# Fitting a minibinder around the loop of a PemK/MazF toxin

A phenylalanine flanked by two prolines sits on a loop at the center of this binding site. It belongs to the target, a type II toxin-antitoxin system PemK/MazF family toxin from an unclassified Paenibacillus, and a 72-residue helical minibinder is modelled against it. Every structure here is computed, as is every rise or fall in binding, and none has been checked by measurement.

Target sequence: MAFKQGTVVLIPFPFSDLTGLKQRPALVMCSEESQQETRQVICMMITSTAATLSTDYSLTSWQQSGLLKPSVVKVNRIFTINSDLVKRAMGELPGHDVEQIKLRLFQILGFQNEKD

Starting binder: NPPYTLEDFKRDMKRLIRENPEQAQLLALMRDEVIETYERGVRQGASPETLDAYLRKAIAFIREFVEKSRQQ

Here is the predicted structure of the unmutated complex.
């Protein structure tokens, strides 16, 4: 199953506090073609803690994406997960949030898109 | 019954990451979240029993995750 880029998904993850949550939201930031080829999803971590890095992105429309709290995308915390282990989609970010995250990803990866 | 320490958890995670390179970044994020949660619990006065139970639950969950990933 492929997820549209900008989809917020739930992934298995150890307890985020001592109370025992076993899942957390993550942002899909890869093409469906890549997912179909590899059966893996490239994601970024989403947290409810305040932004601390210049590349952290505070979501402006987090409620529309199915998130229950004001949330931050940590663009530097990139990982892959087998697509079969993604629990479910929660919602999708609006296009303006996705564009801001792409800009930060470009910055982290050292691409010189600002010259073009 | 000896406690499962943060040092034991770190050692187990180092081994898991080494043995599962395809999931190394996610495992490192899981490790870091568990360590941060543990340290926060210590600062907030959580009992040794609560911290031990948390580490045991965390490592068991992560081992199950790794096992499920290998079946793919």
């Amino acid at each position: 199953m492929a997820f549209k880029q900008g989809t917020v998904v739930l992934i298995p993850f150890p307890f985020s506090d001592l109370t025992g949550l076993k899942q957390r939201p993550a942002l899909v930031m890869c093409s469906e073609e890549s997912q179909q080829e590899t059966r893996q999803v490239i994601c970024m971590m989403i947290t409810s803690t305040a932004a601390t890095l210049s590349t952290d992105y505070s979501l402006t429309s987090w409620q529309q994406s199915g998130l229950l709290k004001p949330s931050v995308v940590k663009v530097n915390r990139i990982f892959t997960i087998n697509s079969d282990l993604v629990k479910r989609a929660m919602g999708e970010l609006p296009g303006h949030d996705v564009e801001q995250i792409k800009l930060r990803l470009f910055q982290i990866l050292g691409f010189q898109n600002e010259k073009d | 019954n000896p406690p499962y320490t943060l040092e034991d958890f770190k050692r187990d995670m180092k081994r898991l990451i080494r043995e599962n390179p395809e999931q190394a970044q996610l495992l490192a994020l899981m490790r870091d979240e568990v360590i941060e949660t543990y340290e926060r619990g210590v600062r907030q006065g959580a009992s040794p029993e609560t911290l031990d139970a948390y580490l045991r639950k965390a490592i068991a969950f992560i081992r199950e995750f790794v096992e499920k990933s290998r079946q793919q």

That phenylalanine is the target's F13, part of a greasy stretch running from P12 to F15. In the starting model, binder helix 2 lays L26, L29, M30 and E33 against F13 and also reaches the target's strand at F79 and I81. Helix 3 approaches the same loop with F61, I62 and F65.

Mutations always refer to the binder. Each variant is compared with the reference, the best design so far, which at first is the starting binder.

## E22I + L29M + Y54N + K57I

Predicted binding is improved. On helix 2, M29 keeps the contacts leucine had with target F13, M45, R77 and F79, while the loop residue I22 only grazes target Q40 and T80. On helix 3, N54 gives up tyrosine's hydrogen bond to the target's F15 backbone, and I57 no longer rests on F15.

Binder T37 and R40 lose their bonds to target S16, but binder Q23 now leans on target I81 and hydrogen-bonds to the N82 backbone. That new attachment may outweigh the losses, though no single mutation can be credited. All four carry forward into the new reference.

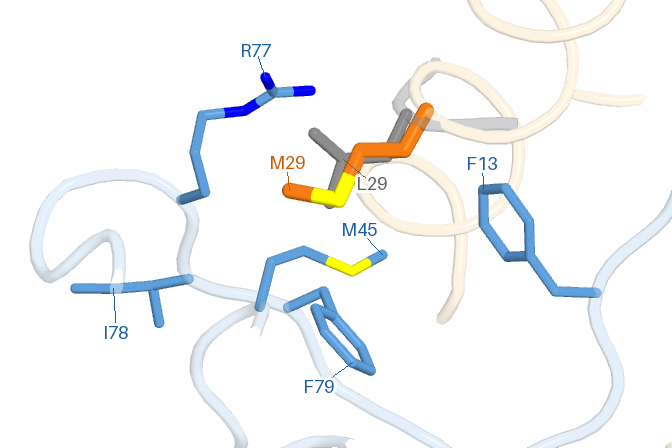
L29M beside target F13, M45, R77 and F79, with the old side chain in gray, the new one in orange and target residues in blue. The close-ups each come from a single predicted structure, whose polar contacts are dashed; the description keeps to bonds found in a majority of the models.

## I22Y + L26Q

This pair sharply reduces predicted binding, and the model cannot place the binder with confidence. In the reference, L26 on helix 2 lies against target F13, F79 and I81. A polar amide is probably a poor match for that hydrophobic patch, although the bulky tyrosine at 22 may contribute too.

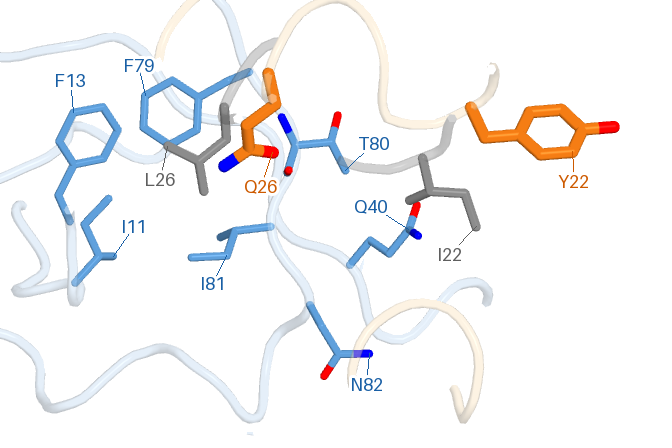
L26Q and I22Y with target F13, Q40, F79, T80 and I81.

## E33R + S69D

Here predicted binding is reduced. R33 keeps glutamate's contact with target F13 and adds F15, but it brings a positive charge near target R24, where repulsion is likely. On helix 3, D69 bonds to the target's N82 backbone and touches L85. Meanwhile binder Q23 loses its hold on I81 and N82, and binder L26 slips off I81, so the charge may be only part of the cost.

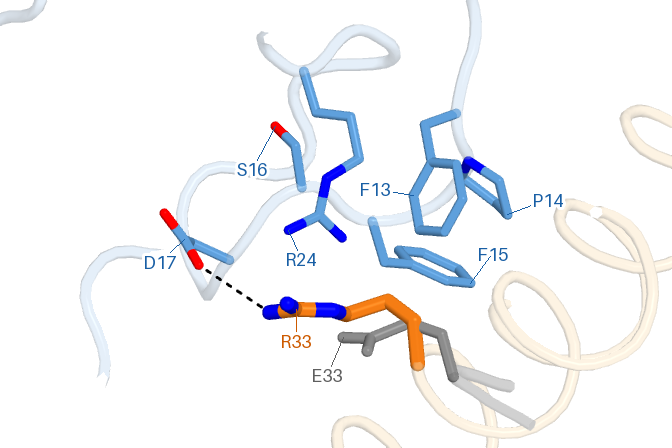
E33R near target F13, F15 and R24.

## E33I + A58Y + F61Q

Predicted binding falls steeply. I33 rests on target F13 and P14, but the larger changes are on helix 3. Y58 trades alanine's contact with target F15 for P14, G20 and a bond to the L18 backbone. Q61 abandons the P12, F13 and P14 surface that phenylalanine covered and bonds to the target's L21 backbone.

Binder V34, T37 and I62 also lose contacts with the loop, and binder K68 ends up near the like-charged target K87. The new hydrogen bonds seem a poor exchange for the lost hydrophobic packing.

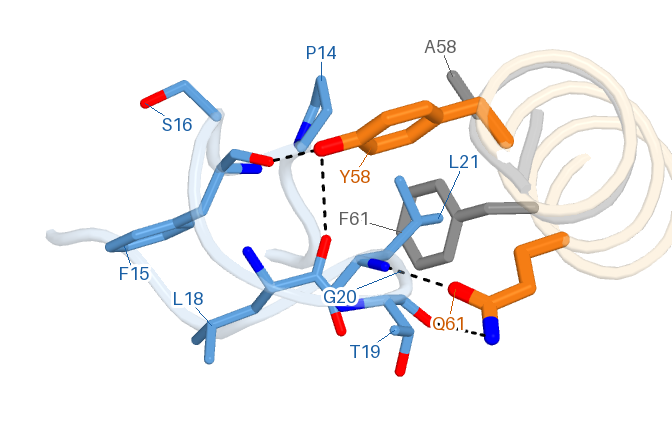
F61Q and A58Y along the target loop, including P14, F15, L18, G20 and L21.

## P2R + Q23L + Q25E

The result is a large reduction in predicted binding. Position 2 has no lasting contact with the target before or after. E25, on helix 2, stays on target F79 and gains a salt bridge to R77, which looks favorable. L23, however, merely brushes target T80, losing glutamine's contact with I81 and its bond to the N82 backbone. A leucine side chain cannot hydrogen-bond, making this the likeliest cause.

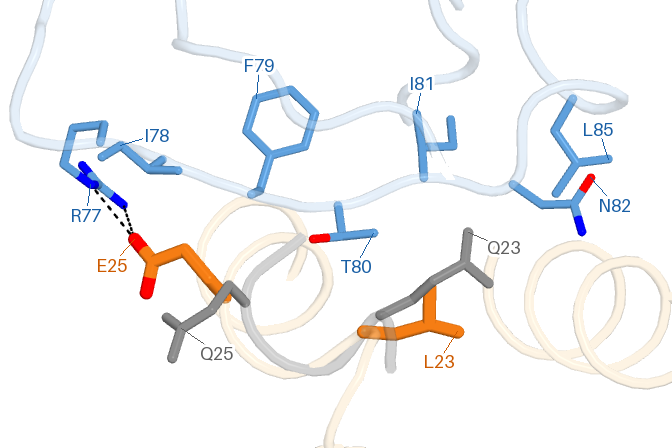
Q25E and Q23L with target R77, F79, T80, I81 and N82.

## Q23T + L26M + E33H

These mutations reduce predicted binding. The shorter T23 falls away from the target, and M26 holds target F79 but lets go of F13 and I81. H33 adds contact with target F15 and a bond to the P14 backbone, while binder Q25 and Q72 pick up bonds to target I78 and N82. These additions apparently cannot make up for a looser fit around I81, which binder F65 also leaves.

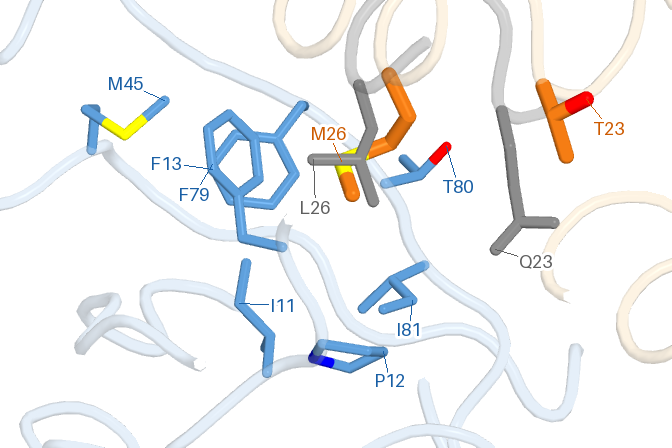
L26M and Q23T with target F13, F79, T80 and I81.

## I22F + L26Y + E33R

Predicted binding is greatly reduced. Y26 keeps leucine's partners, extends to target I11 and P12, and bonds to the P12 backbone. F22, like isoleucine, only skims target Q40 and T80. But R33 again sits near target R24, binder Q23 again loses I81 and N82, and binder M29 leaves R77. Those changes could mask any benefit from the tyrosine, which cannot be judged separately here.

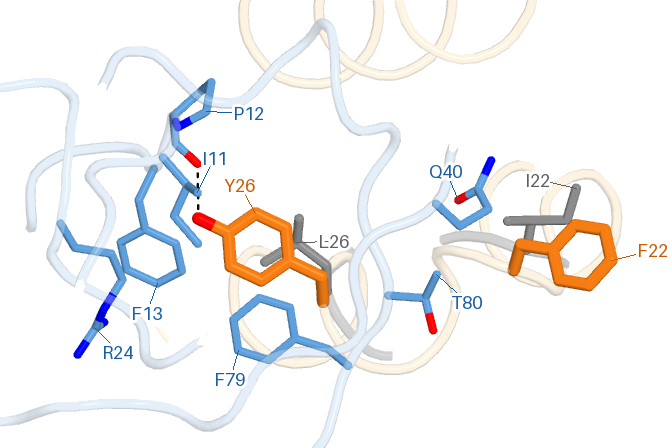
L26Y and I22F with target I11, P12, F13, Q40, F79 and T80.

## K14R + Q25N + Q72K

With this set, predicted binding is improved. The shorter N25 remains on target F79 and adds a hydrogen bond to the I78 backbone, a plausible gain along the strand. Position 14, on helix 1, stays clear of the target, and K72, in the binder's tail, drops glutamine's bond to target D84. The contacts suggest no benefit from either of those two, but N25 is not tested alone. All three join the reference.

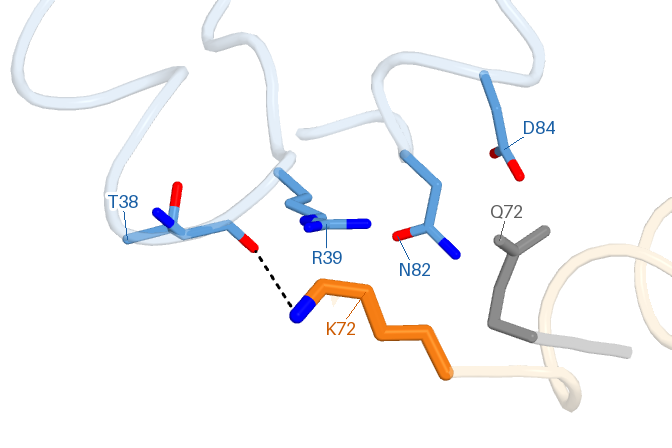
Q72K near target N82 and D84.

## Q23V + M29T + T50R + F65M

Predicted binding drops a long way, with no reliable placement of the binder. Position 50 has no stable target contact in the reference, but the others do. Valine removes the amide that faces target N82, threonine shortens the side chain lying over target F13 and M45, and methionine replaces the ring against target P12, I81 and L85. Any of these could be responsible.

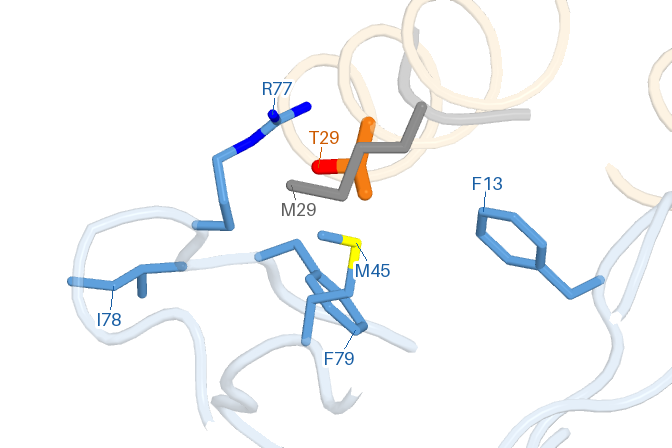
M29T with target F13, M45, R77 and F79.

## I57Y + S69N

Predicted binding is reduced. Where I57 hardly reaches target K22, Y57 lies on P14 and F15 and bonds to the P14 backbone. N69 bonds to target N82, as serine did through its backbone, and also touches L85. Yet binder Q23 loses I81 and N82, just as it did alongside S69D. A larger residue at 69 may compete with Q23 for this corner of the target.

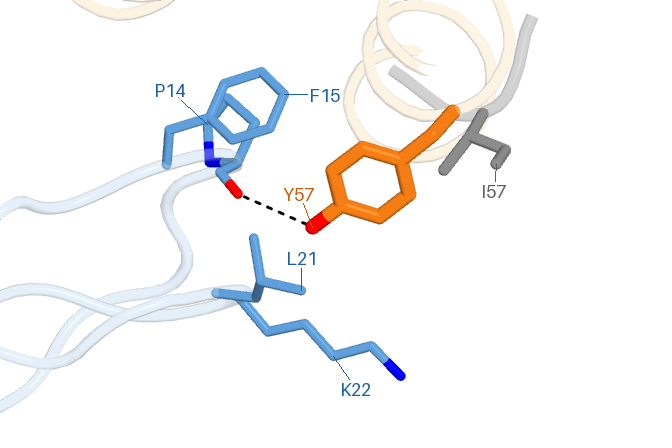
I57Y beside target P14, F15 and K22.

## Q23L + M29S + K72Q

This combination strongly reduces predicted binding. L23 again gives up target I81 and N82. S29 hydrogen-bonds to target R77 but is too small to cover F13, M45 and F79 as methionine did. Q72 recovers its bond to target D84, and binder E33 forms a salt bridge with R24. Once more, polar gains appear insufficient when core packing and the Q23 attachment are lost.

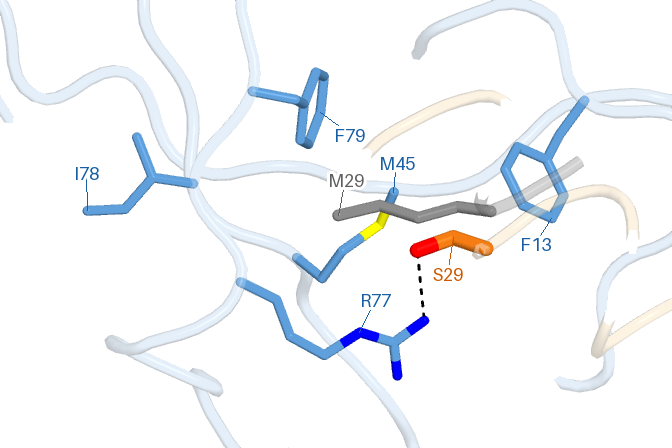
M29S with target F13, M45, R77 and F79.

## L26Y + M29L

The pair improves predicted binding. Y26 spreads across target I11, P12, F13, F79 and I81 and bonds to the P12 backbone. Tyrosine seems well suited here, offering a ring for the hydrophobic patch and a hydroxyl for the backbone beside it. L29, a return to the starting residue, now sits against target R24 and M45, leaving F13, R77 and F79.

Binder V34 loses target P14 and binder F65 loses I81, but Q23 stays attached. Y26 makes the same contacts as it did with I22F + E33R, so its value probably depends on the surrounding residues. Both mutations enter the reference.

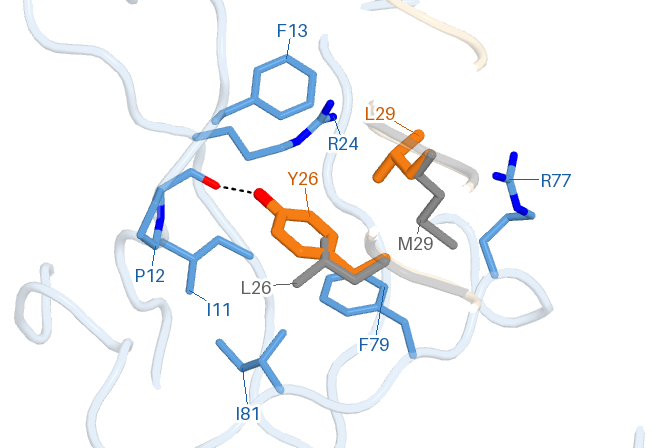
L26Y and M29L with target I11, P12, F13, R24, F79 and I81.

## I22V + F65H

Predicted binding goes down. V22 keeps the contacts with target Q40 and T80 that isoleucine makes in the current reference. H65 stays on target P12 but loses L85, and binder L29 leaves R24. Despite small gains elsewhere, the smaller, more polar ring probably covers this hydrophobic spot less well than phenylalanine.

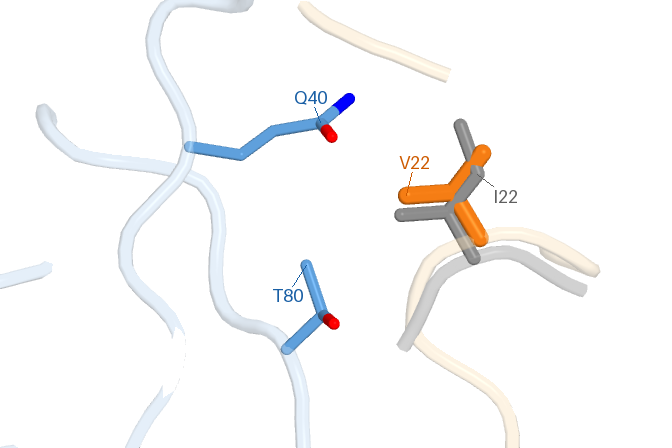
I22V beside target Q40 and T80.

## Q23L + Y26Q + E33M + T37I

Predicted binding is far weaker, and the model finds no dependable binding position. The mutations remove both the glutamine bonded to target N82 and the tyrosine spanning I11 to I81. Q23L and glutamine at 26 have each appeared in earlier steep declines, which makes them the main suspects. The effects of M33 and I37, at positions facing target F15, cannot be separated out.

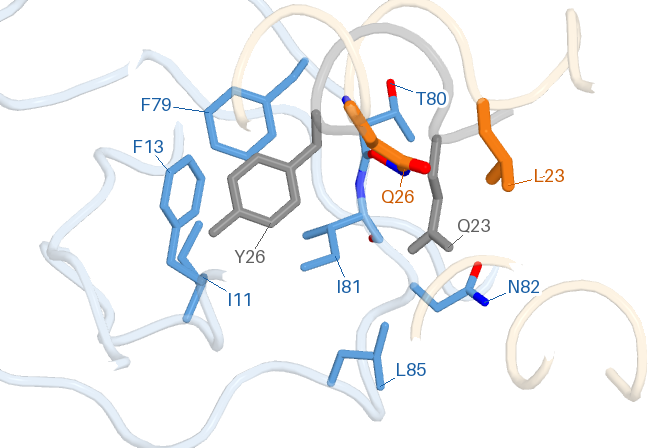
Y26Q and Q23L with target I11, F13, F79, I81 and N82.

## L29A + F61M + F65V

The outcome is reduced predicted binding. A29 touches target F13 but no longer reaches R24 or M45. M61 keeps target P12, F13 and P14 while losing K22, and V65 retains P12 and L85. Binder I22 also leaves target Q40. Much of the contact pattern survives, so the likely cost is that smaller side chains fill the interface less completely.

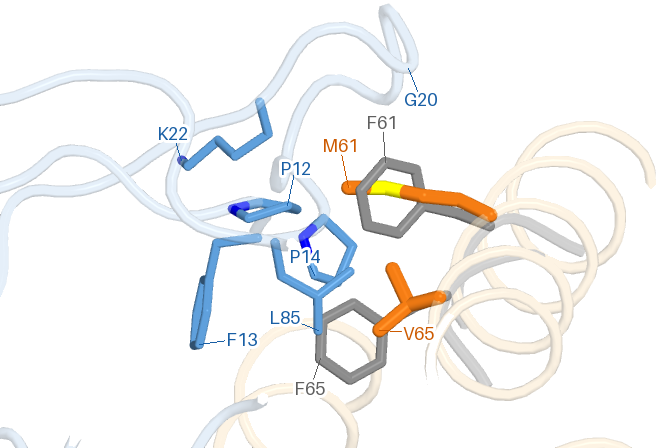
F61M and F65V with target P12, F13, P14, K22 and L85.

## L29Q + F61Y

Predicted binding is heavily reduced, leaving no trustworthy model of the complex. Q29 puts an amide where leucine meets target M45 and R24. Y61 adds a hydroxyl to the ring lying on target P12, F13 and P14. Either could bury a polar group without a partner, but there are no contacts to settle it.

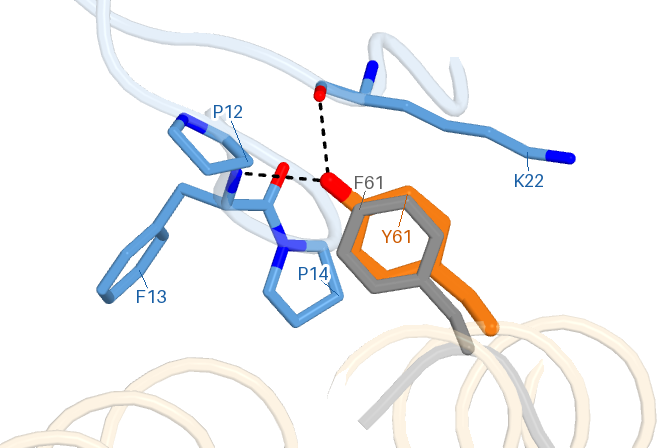
F61Y with target P12, F13, P14 and K22.

## The resulting design

The best design overall is the reference established by L26Y + M29L. It differs from the start by K14R + E22I + Q25N + L26Y + Y54N + K57I + Q72K. Its predicted binding is greatly improved over the starting binder's, and its interface is modelled with confidence.

Final binder: NPPYTLEDFKRDMRRLIRENPIQANYLALMRDEVIETYERGVRQGASPETLDANLRIAIAFIREFVEKSRQK

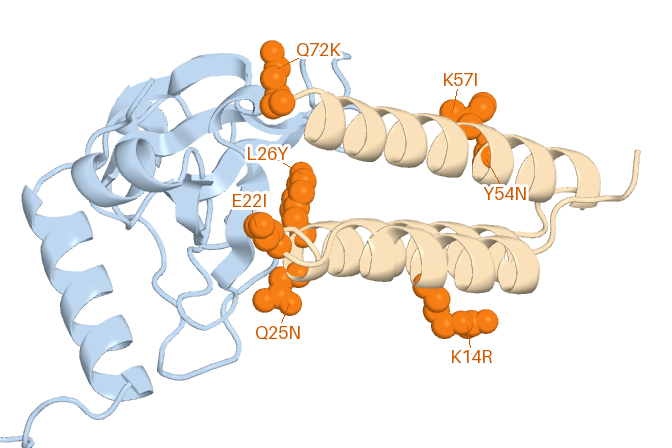
The whole final complex, with the target in pale blue, the binder in pale orange and side chains that differ from the start as orange spheres.

## What this target wants from a binder

The predictions favor generous hydrophobic cover over the target's P12 to F15 loop and neighboring F79 and I81. On the binder, that means tyrosine at 26, in company with leucine at 29, and phenylalanines at 61 and 65. Methionine also serves at 29 when 26 is leucine. M30, V34, T37 and I62 complete the packing against the loop, though their individual contributions are untested.

Around this core, the models favor hydrogen bonds to the target's backbone, from binder Q23 to N82, N25 to I78 and Y26 to P12. Glutamine at 23 is the most consistent theme, since every variant that replaces or dislodges it has reduced predicted binding. Keeping a small serine at 69 appears to leave it room.

The predictions argue against glutamine at 26, smaller or more polar residues at 29, 61 and 65, aromatic rings at 22, and arginine at 33 beside target R24, although each is seen only with other mutations. Extra salt bridges and hydrogen bonds do not rescue predicted binding in any variant that gives up the core packing or the Q23 attachment.